# Side-chain chemistry of a minibinder against a Xanthomonadales protein

An exposed tryptophan, a leucine and a proline offer a binder nonpolar surface to cover, but at this site they lie among histidines, acidic side chains and backbone groups that are costly to bury without a polar partner. That was the problem posed by the target, a zinc- or iron-chelating domain-containing protein from Xanthomonadales. All structures, and all verdicts on whether a change strengthened, weakened or maintained binding, were computed rather than measured.

Target sequence, possibly a single domain of the protein: MLHPCLRCGACCATYRVAFHWLETDTAGGITPAALTEHLDPHRVAMHGTNAYEPRCKSLVGEVGVAAHCGVYAVRPSPCHELQPAWENGQPSPQCDKARIRHGMQPLTPADFL

Starting binder sequence: SKLRRLQREYRKLKRLLKTVKRDKKEYVAKVRNNPFDELEEMERKGLKTKEGIIEAFKRYSNVRIKETKKRIKETAREIKKVKKALS

A model of the two together, with the target as the first chain:
Amino acid sequence: MLHPCLRCGACCATYRVAFHWLETDTAGGITPAALTEHLDPHRVAMHGTNAYEPRCKSLVGEVGVAAHCGVYAVRPSPCHELQPAWENGQPSPQCDKARIRHGMQPLTPADFL
Amino acid sequence: SKLRRLQREYRKLKRLLKTVKRDKKEYVAKVRNNPFDELEEMERKGLKTKEGIIEAFKRYSNVRIKETKKRIKETAREIKKVKKALS
Repeated sequence: MLHPCLRCGACCATYRVAFHWLETDTAGGITPAALTEHLDPHRVAMHGTNAYEPRCKSLVGEVGVAAHCGVYAVRPSPCHELQPAWENGQPSPQCDKARIRHGMQPLTPADFL
Repeated sequence: SKLRRLQREYRKLKRLLKTVKRDKKEYVAKVRNNPFDELEEMERKGLKTKEGIIEAFKRYSNVRIKETKKRIKETAREIKKVKKALS
């Protein structure tokens, strides 16, 4: 596997993915507005992530077993900004928290070679 | 409980449709009367004029309204199917 996140999916099933409507294709952005729902006058959220039990509807597969983003090329800014723990030598409490929530251990530097 | 969850979703979507229509009107009025910090974001995206911002938001809002109406219709169909299965 090139990347642990190709099997993980925890972040996509943990956090609300909210971002400005300008990032949608209706405003010249890359993220299809049809994949999002209205949050407030300024922001949209990826479908499924604004819920008690969040899960982005664009997430394909089973978290922790075999899960990937079905729309990786058009991910909005929050998905780009969340870094996997230790991928670039830096911790990521957000990544750790999501993995723990879904019954996985935090990533370690060894998970990246 | 599948039926109850679908009925809650239907009600949420109906409220959302009203909210999106209201936000469309309020945001347009807000931009026309009082430009604000969002102009910097619009400039970055190539939307530099008050009217350009309004047009972009109208396009976005119209897509949102269409999608919300579609989800309402889909949810109503699912509710109907579940009710038939229970009868």

The 87-residue binder met the target with three helices. Helix 1 lay against target His38, Pro41, His42 and Trp21, helix 2 mainly covered target Leu22, and helix 3 ran from target Trp21 to the strand carrying Thr36, Glu37 and His38. Each variant was compared with the baseline, meaning the best design up to that point, and only changes that brought a predicted gain were carried forward.

1. Ala56Phe, in helix 3, made a poorer predicted binder. The alanine's methyl group had rested against target Trp21. The variant could not be placed reliably, so its contacts were unknown, but a phenyl ring may have been too large for that space.

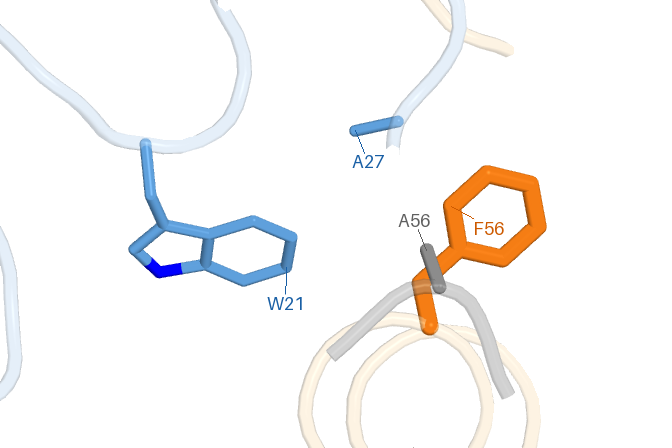
Ala56Phe beside target Trp21 and Ala27, with the old side chain in gray, the new one in orange and target residues in blue. Here and below, any dashes link polar atoms that lie close in one sampled model; the description keeps to bonds found in a majority of the models.

2. Glu41Asp, in helix 2, left predicted binding about the same. The glutamate had lain against target Leu22, and aspartate keeps the charge with one less methylene. No dependable structure emerged, although the outcome suggested that the extra reach mattered little.

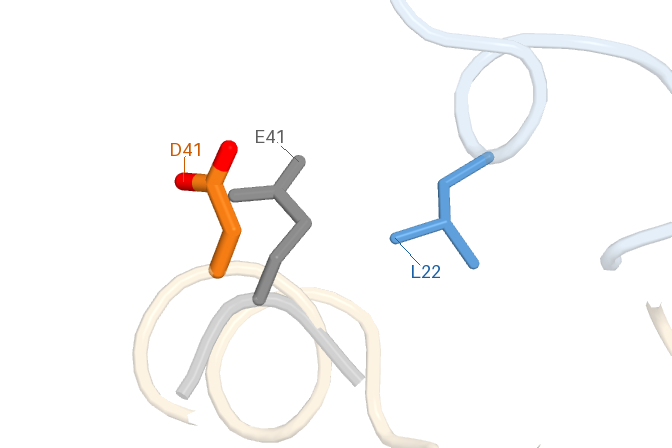
Glu41Asp shown with target Leu22.

3. Arg71Asn, in helix 3, was neutral for predicted binding. Arginine had sat near the similarly charged target Lys57, whereas asparagine made no lasting contact. Any relief of repulsion was apparently too small to matter in this baseline.

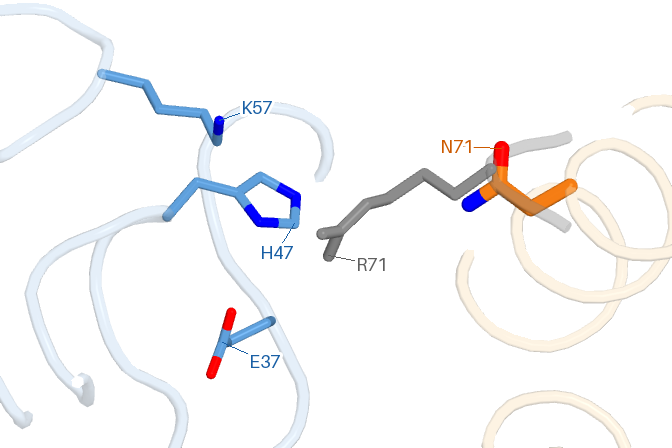
Arg71Asn with target Glu37, His47 and Lys57.

4. Leu16Phe, in helix 1, brought a predicted loss. Leucine had packed against target His38. The phenylalanine's position was uncertain, but a larger, rigid ring plausibly fitted beside the histidine less well than a branched aliphatic chain.

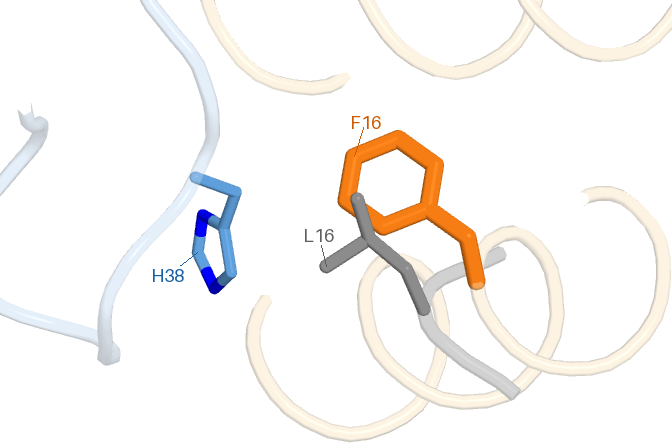
Leu16Phe next to target His38.

5. Ala29Glu, in helix 1, made no appreciable difference to predicted binding. Alanine had no consistent partner on the target, and the variant's geometry was unresolved. A position outside the interface would be expected to tolerate a charge that can stay in water.

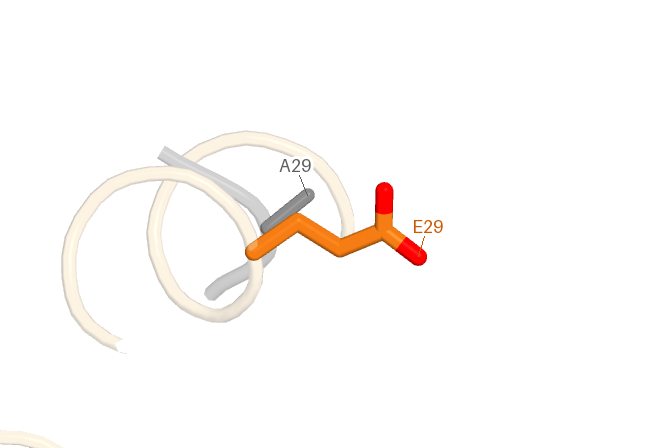
Ala29Glu, with no target residue near enough to draw.

6. With Tyr27Trp, in helix 1, predicted binding held level. Tyrosine had touched target Trp21 and His42, while tryptophan kept only Trp21. Packing also lapsed between binder Asp23 and target His38, and between binder Glu41 and target Leu22. The larger aromatic ring seemed an adequate substitute without offering an advantage.

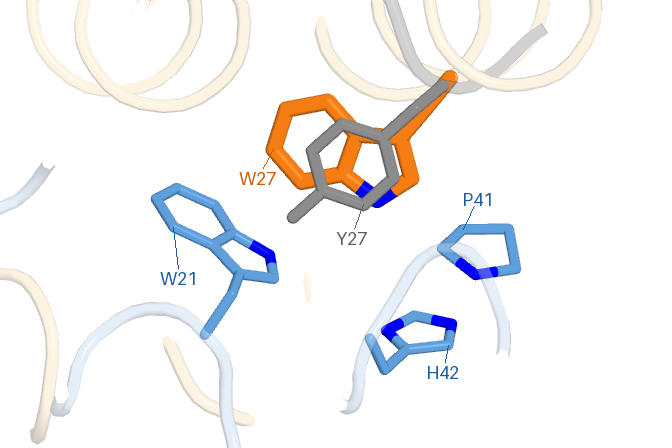
Tyr27Trp among target Trp21, Pro41 and His42.

7. Thr19Gln, in helix 1, gave a comparable predicted binder. Threonine had only grazed target His38, so there was probably little to lose. The model was too uncertain to show whether the longer amide side chain found a partner.

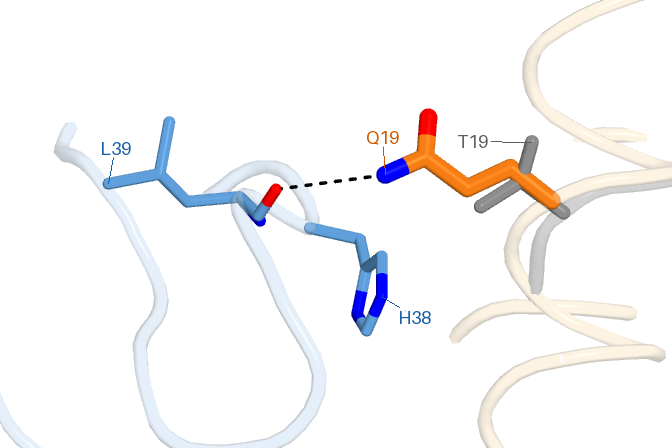
Thr19Gln with target His38 and Leu39.

8. Leu47Trp, in the loop after helix 2, produced neither a predicted gain nor a loss. Leucine had scarcely reached target Leu22, while tryptophan packed against both Leu22 and Ala27. Binder Glu41 also met target His20, and binder Ile53 met target Trp21 and Leu22. These added contacts did not explain the flat result, a reminder that more touching need not mean tighter predicted binding.

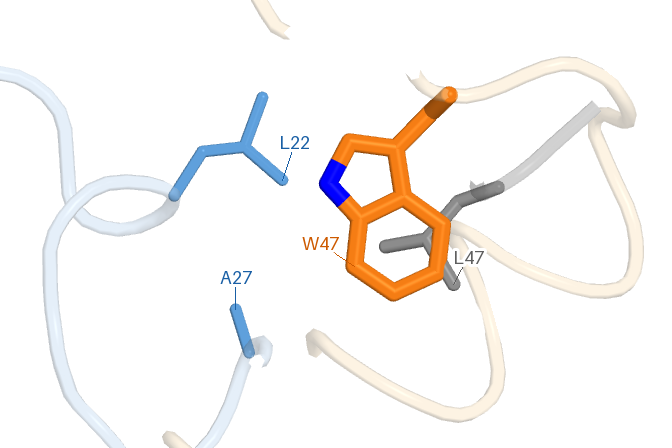
Leu47Trp beside target Leu22 and Ala27.

9. Phe57Tyr, in helix 3, made a better predicted binder and became the baseline. Phenylalanine had packed against target Trp21. Tyrosine preserved that contact, reached target Pro41 and hydrogen-bonded to its backbone, although binder Glu41 lost touch with target Leu22. The likely benefit was a hydroxyl that satisfied a backbone carbonyl while the ring went on covering nonpolar surface.

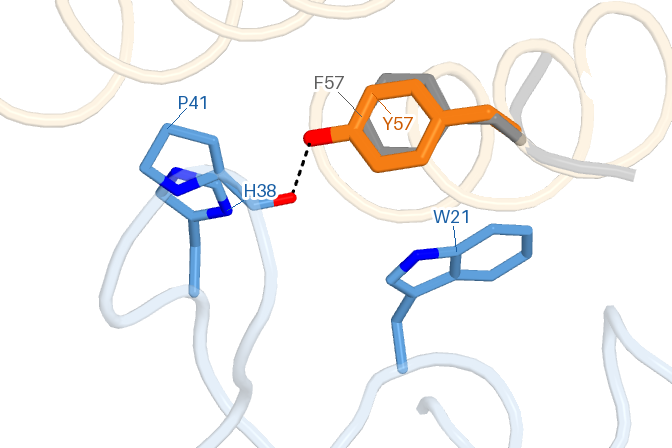
Phe57Tyr with target Trp21, His38 and Pro41.

10. Tyr27Gln, in helix 1, resulted in a predicted loss. In this baseline, tyrosine lay against target Trp21, Pro41 and His42. Glutamine retained only Pro41, and binder Tyr57 stopped packing on that proline. Since tryptophan had been tolerated earlier, the position seemed to need a broad aromatic face more than a polar tip.

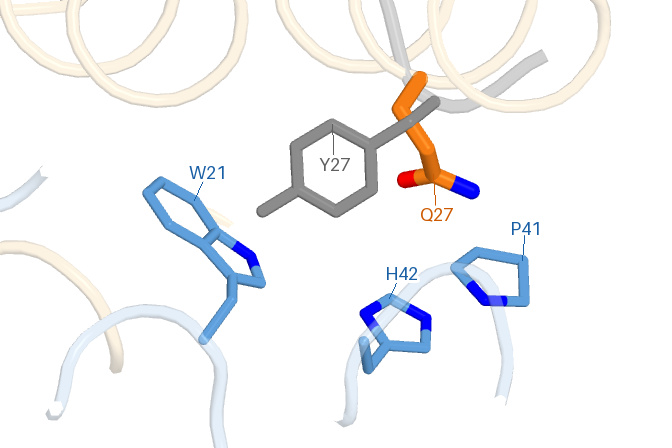
Tyr27Gln among target Trp21, Pro41 and His42.

11. Asp23Ala, in helix 1, caused a large predicted loss. Aspartate had hydrogen-bonded to target His38 and packed against His38 and Pro41. There was no trustworthy model of the variant, but a methyl group cannot accept a hydrogen bond, so the histidine probably lost an important partner.

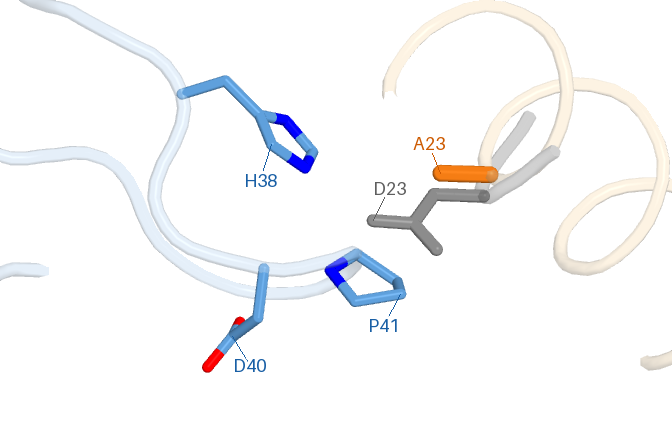
Asp23Ala with target His38, Asp40 and Pro41.

12. Glu38Ser, in the binder loop before helix 2, left predicted binding essentially unchanged. The glutamate had hydrogen-bonded to target His42 in the starting design but only brushed it in this baseline. Serine made no persistent contact, suggesting that this interaction was dispensable.

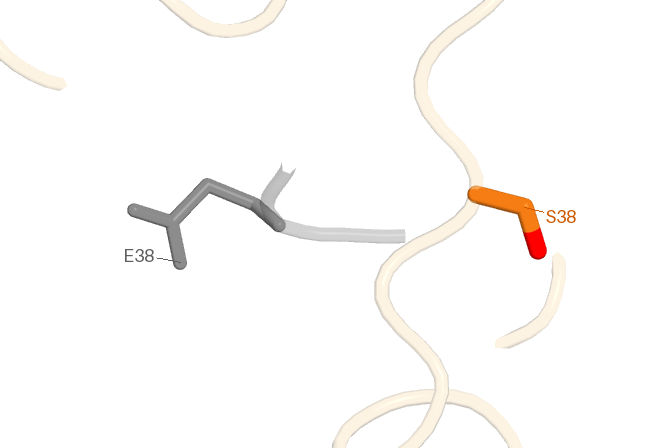
Glu38Ser, with the old binder laid onto the new pose and no target residue close enough to draw.

13. Asp23Met, in helix 1, made a far poorer predicted binder. Methionine offered nonpolar bulk but could not reproduce the carboxylate's hydrogen bond to target His38, and its placement was uncertain. Taken with the alanine variant, this pointed to a need for aspartate's compact, polar chemistry.

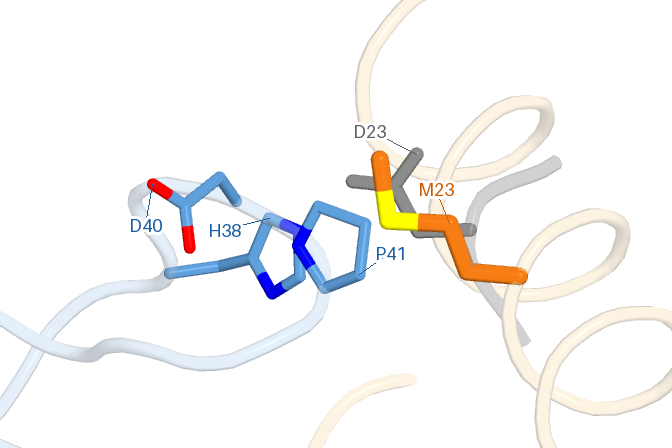
Asp23Met with target His38, Asp40 and Pro41.

14. Glu43Val, in helix 2, gave a predicted gain and was carried forward. Neither glutamate nor valine made sustained contact with the target, so the contacts did not explain the result. An effect on the binder's own conformation or overall charge was possible.

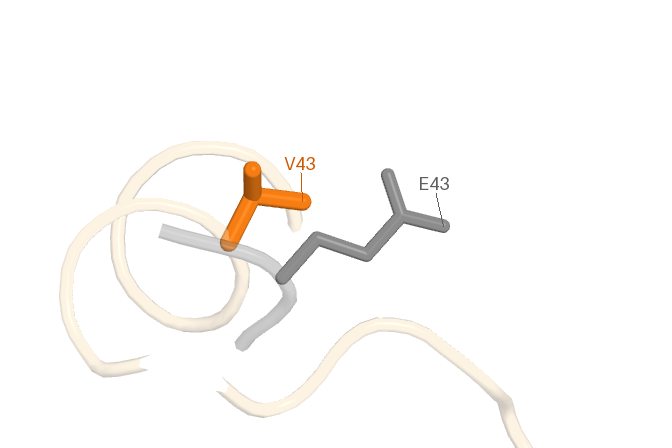
Glu43Val, with no target residue within drawing range.

15. Lys12Arg, in helix 1, yielded a better predicted binder and joined the baseline. Lysine had no regular partner, whereas arginine formed a salt bridge with target Glu37. That glutamate also gained packing from binder Leu16 and a salt bridge from binder Arg71, while binder Tyr60 lost its hydrogen bond to target His38. With the charge unchanged, the benefit probably came from the reach and hydrogen-bonding geometry of the guanidinium group.

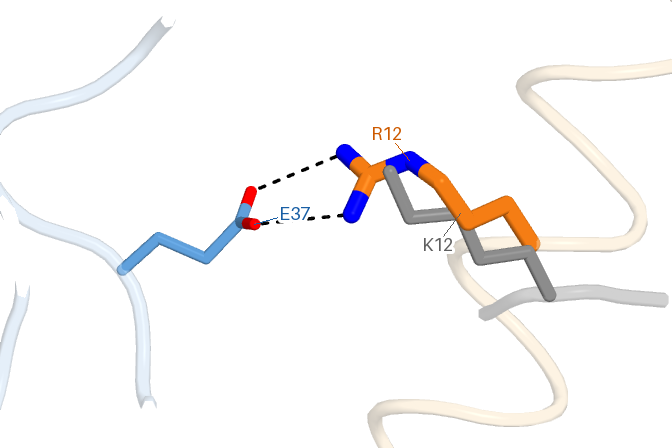
Lys12Arg shown with target Glu37.

16. Arg71Ser, in helix 3, led to a predicted loss. Although still near target Lys57, the arginine now bridged to target Glu37 and both hydrogen-bonded to and packed against target His47. Serine kept none of this, and renewed packing of binder Met42 on target Trp21 did not compensate. The earlier change to asparagine had presumably been harmless because the arginine had not yet engaged these partners.

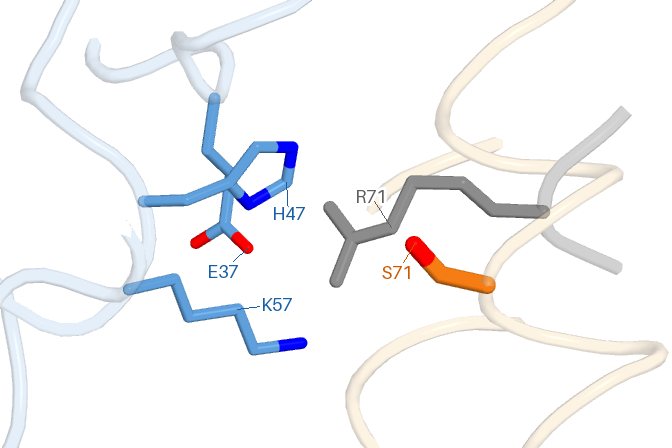
Arg71Ser with target Glu37, His47 and Lys57.

17. Arg64Met, in helix 3, delivered a predicted gain and was kept. Arginine had hydrogen-bonded to the backbone of target Ala33 and Thr36 and to the Thr36 side chain. Methionine gave up those bonds, retained packing on target Glu37 and His38, and added packing on Ala33. Binder Tyr60 now packed against and hydrogen-bonded to target His38, and binder Glu38 bonded again to target His42. Meanwhile, binder Val63 left target Thr26 and binder Arg71 lost its salt bridge. A flexible nonpolar chain may have suited this spot because it avoided the cost of stripping water from a charge.

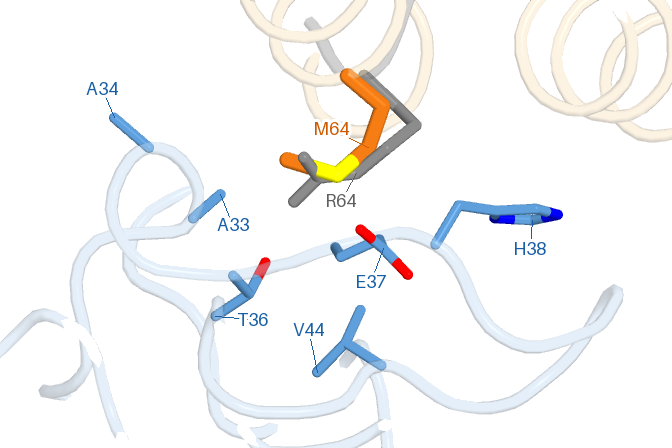
Arg64Met among target Ala33, Ala34, Thr36, Glu37, His38 and Val44.

18. Ile53Phe, in helix 3, was about even with the baseline in predicted binding and was not kept. Isoleucine had been only marginally in contact with target Trp21, and phenylalanine packed against it. However, binder Glu38 lost its hydrogen bond to target His42 and binder Met42 left target Leu22, which may have offset the new contact.

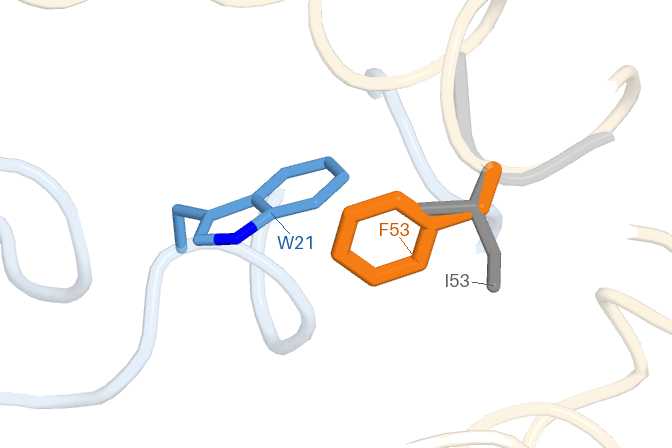
Ile53Phe next to target Trp21.

The best design overall was variant 17, which combined Lys12Arg, Glu43Val, Phe57Tyr and Arg64Met. It was a far better predicted binder than the start, and its interface was modelled with confidence.

Final binder sequence: SKLRRLQREYRRLKRLLKTVKRDKKEYVAKVRNNPFDELEEMVRKGLKTKEGIIEAYKRYSNVMIKETKKRIKETAREIKKVKKALS

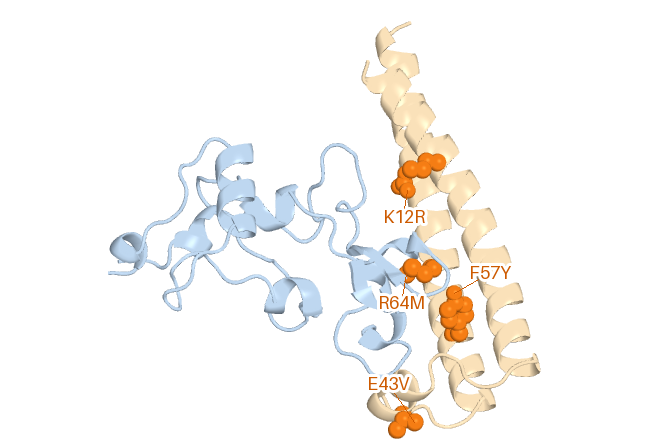
The whole final complex, with the target in pale blue, the binder in pale orange and side chains that differ from the start as orange spheres.

For this target, the predictions favored a binder that surrounded target His38 with both packing and polar partners. Binder Asp23 was the most sensitive position tested, apparently needing a short hydrogen-bond acceptor. Binder Leu16, Val20, Tyr60 and Met64 completed the surroundings, with methionine preferred to arginine at position 64, although Val20 and Tyr60 were never varied. Around target Trp21, Pro41 and His42, the predictions favored a small residue at binder position 56, an aromatic ring at 27 and a tyrosine at 57 that could reach the target backbone.

Arginine was favored at binder position 12, opposite target Glu37, and at 71, where it finally lay against target His47 and hydrogen-bonded to the backbone of target Ala34 and Thr36. Valine was preferred to glutamate at binder position 43 for no visible reason. The predictions argued against phenylalanine at 16 or 56, nonpolar replacements at 23, glutamine at 27 and shortening Arg71 once it had partners. Larger rings at binder positions 47 and 53 added contact without a predicted gain.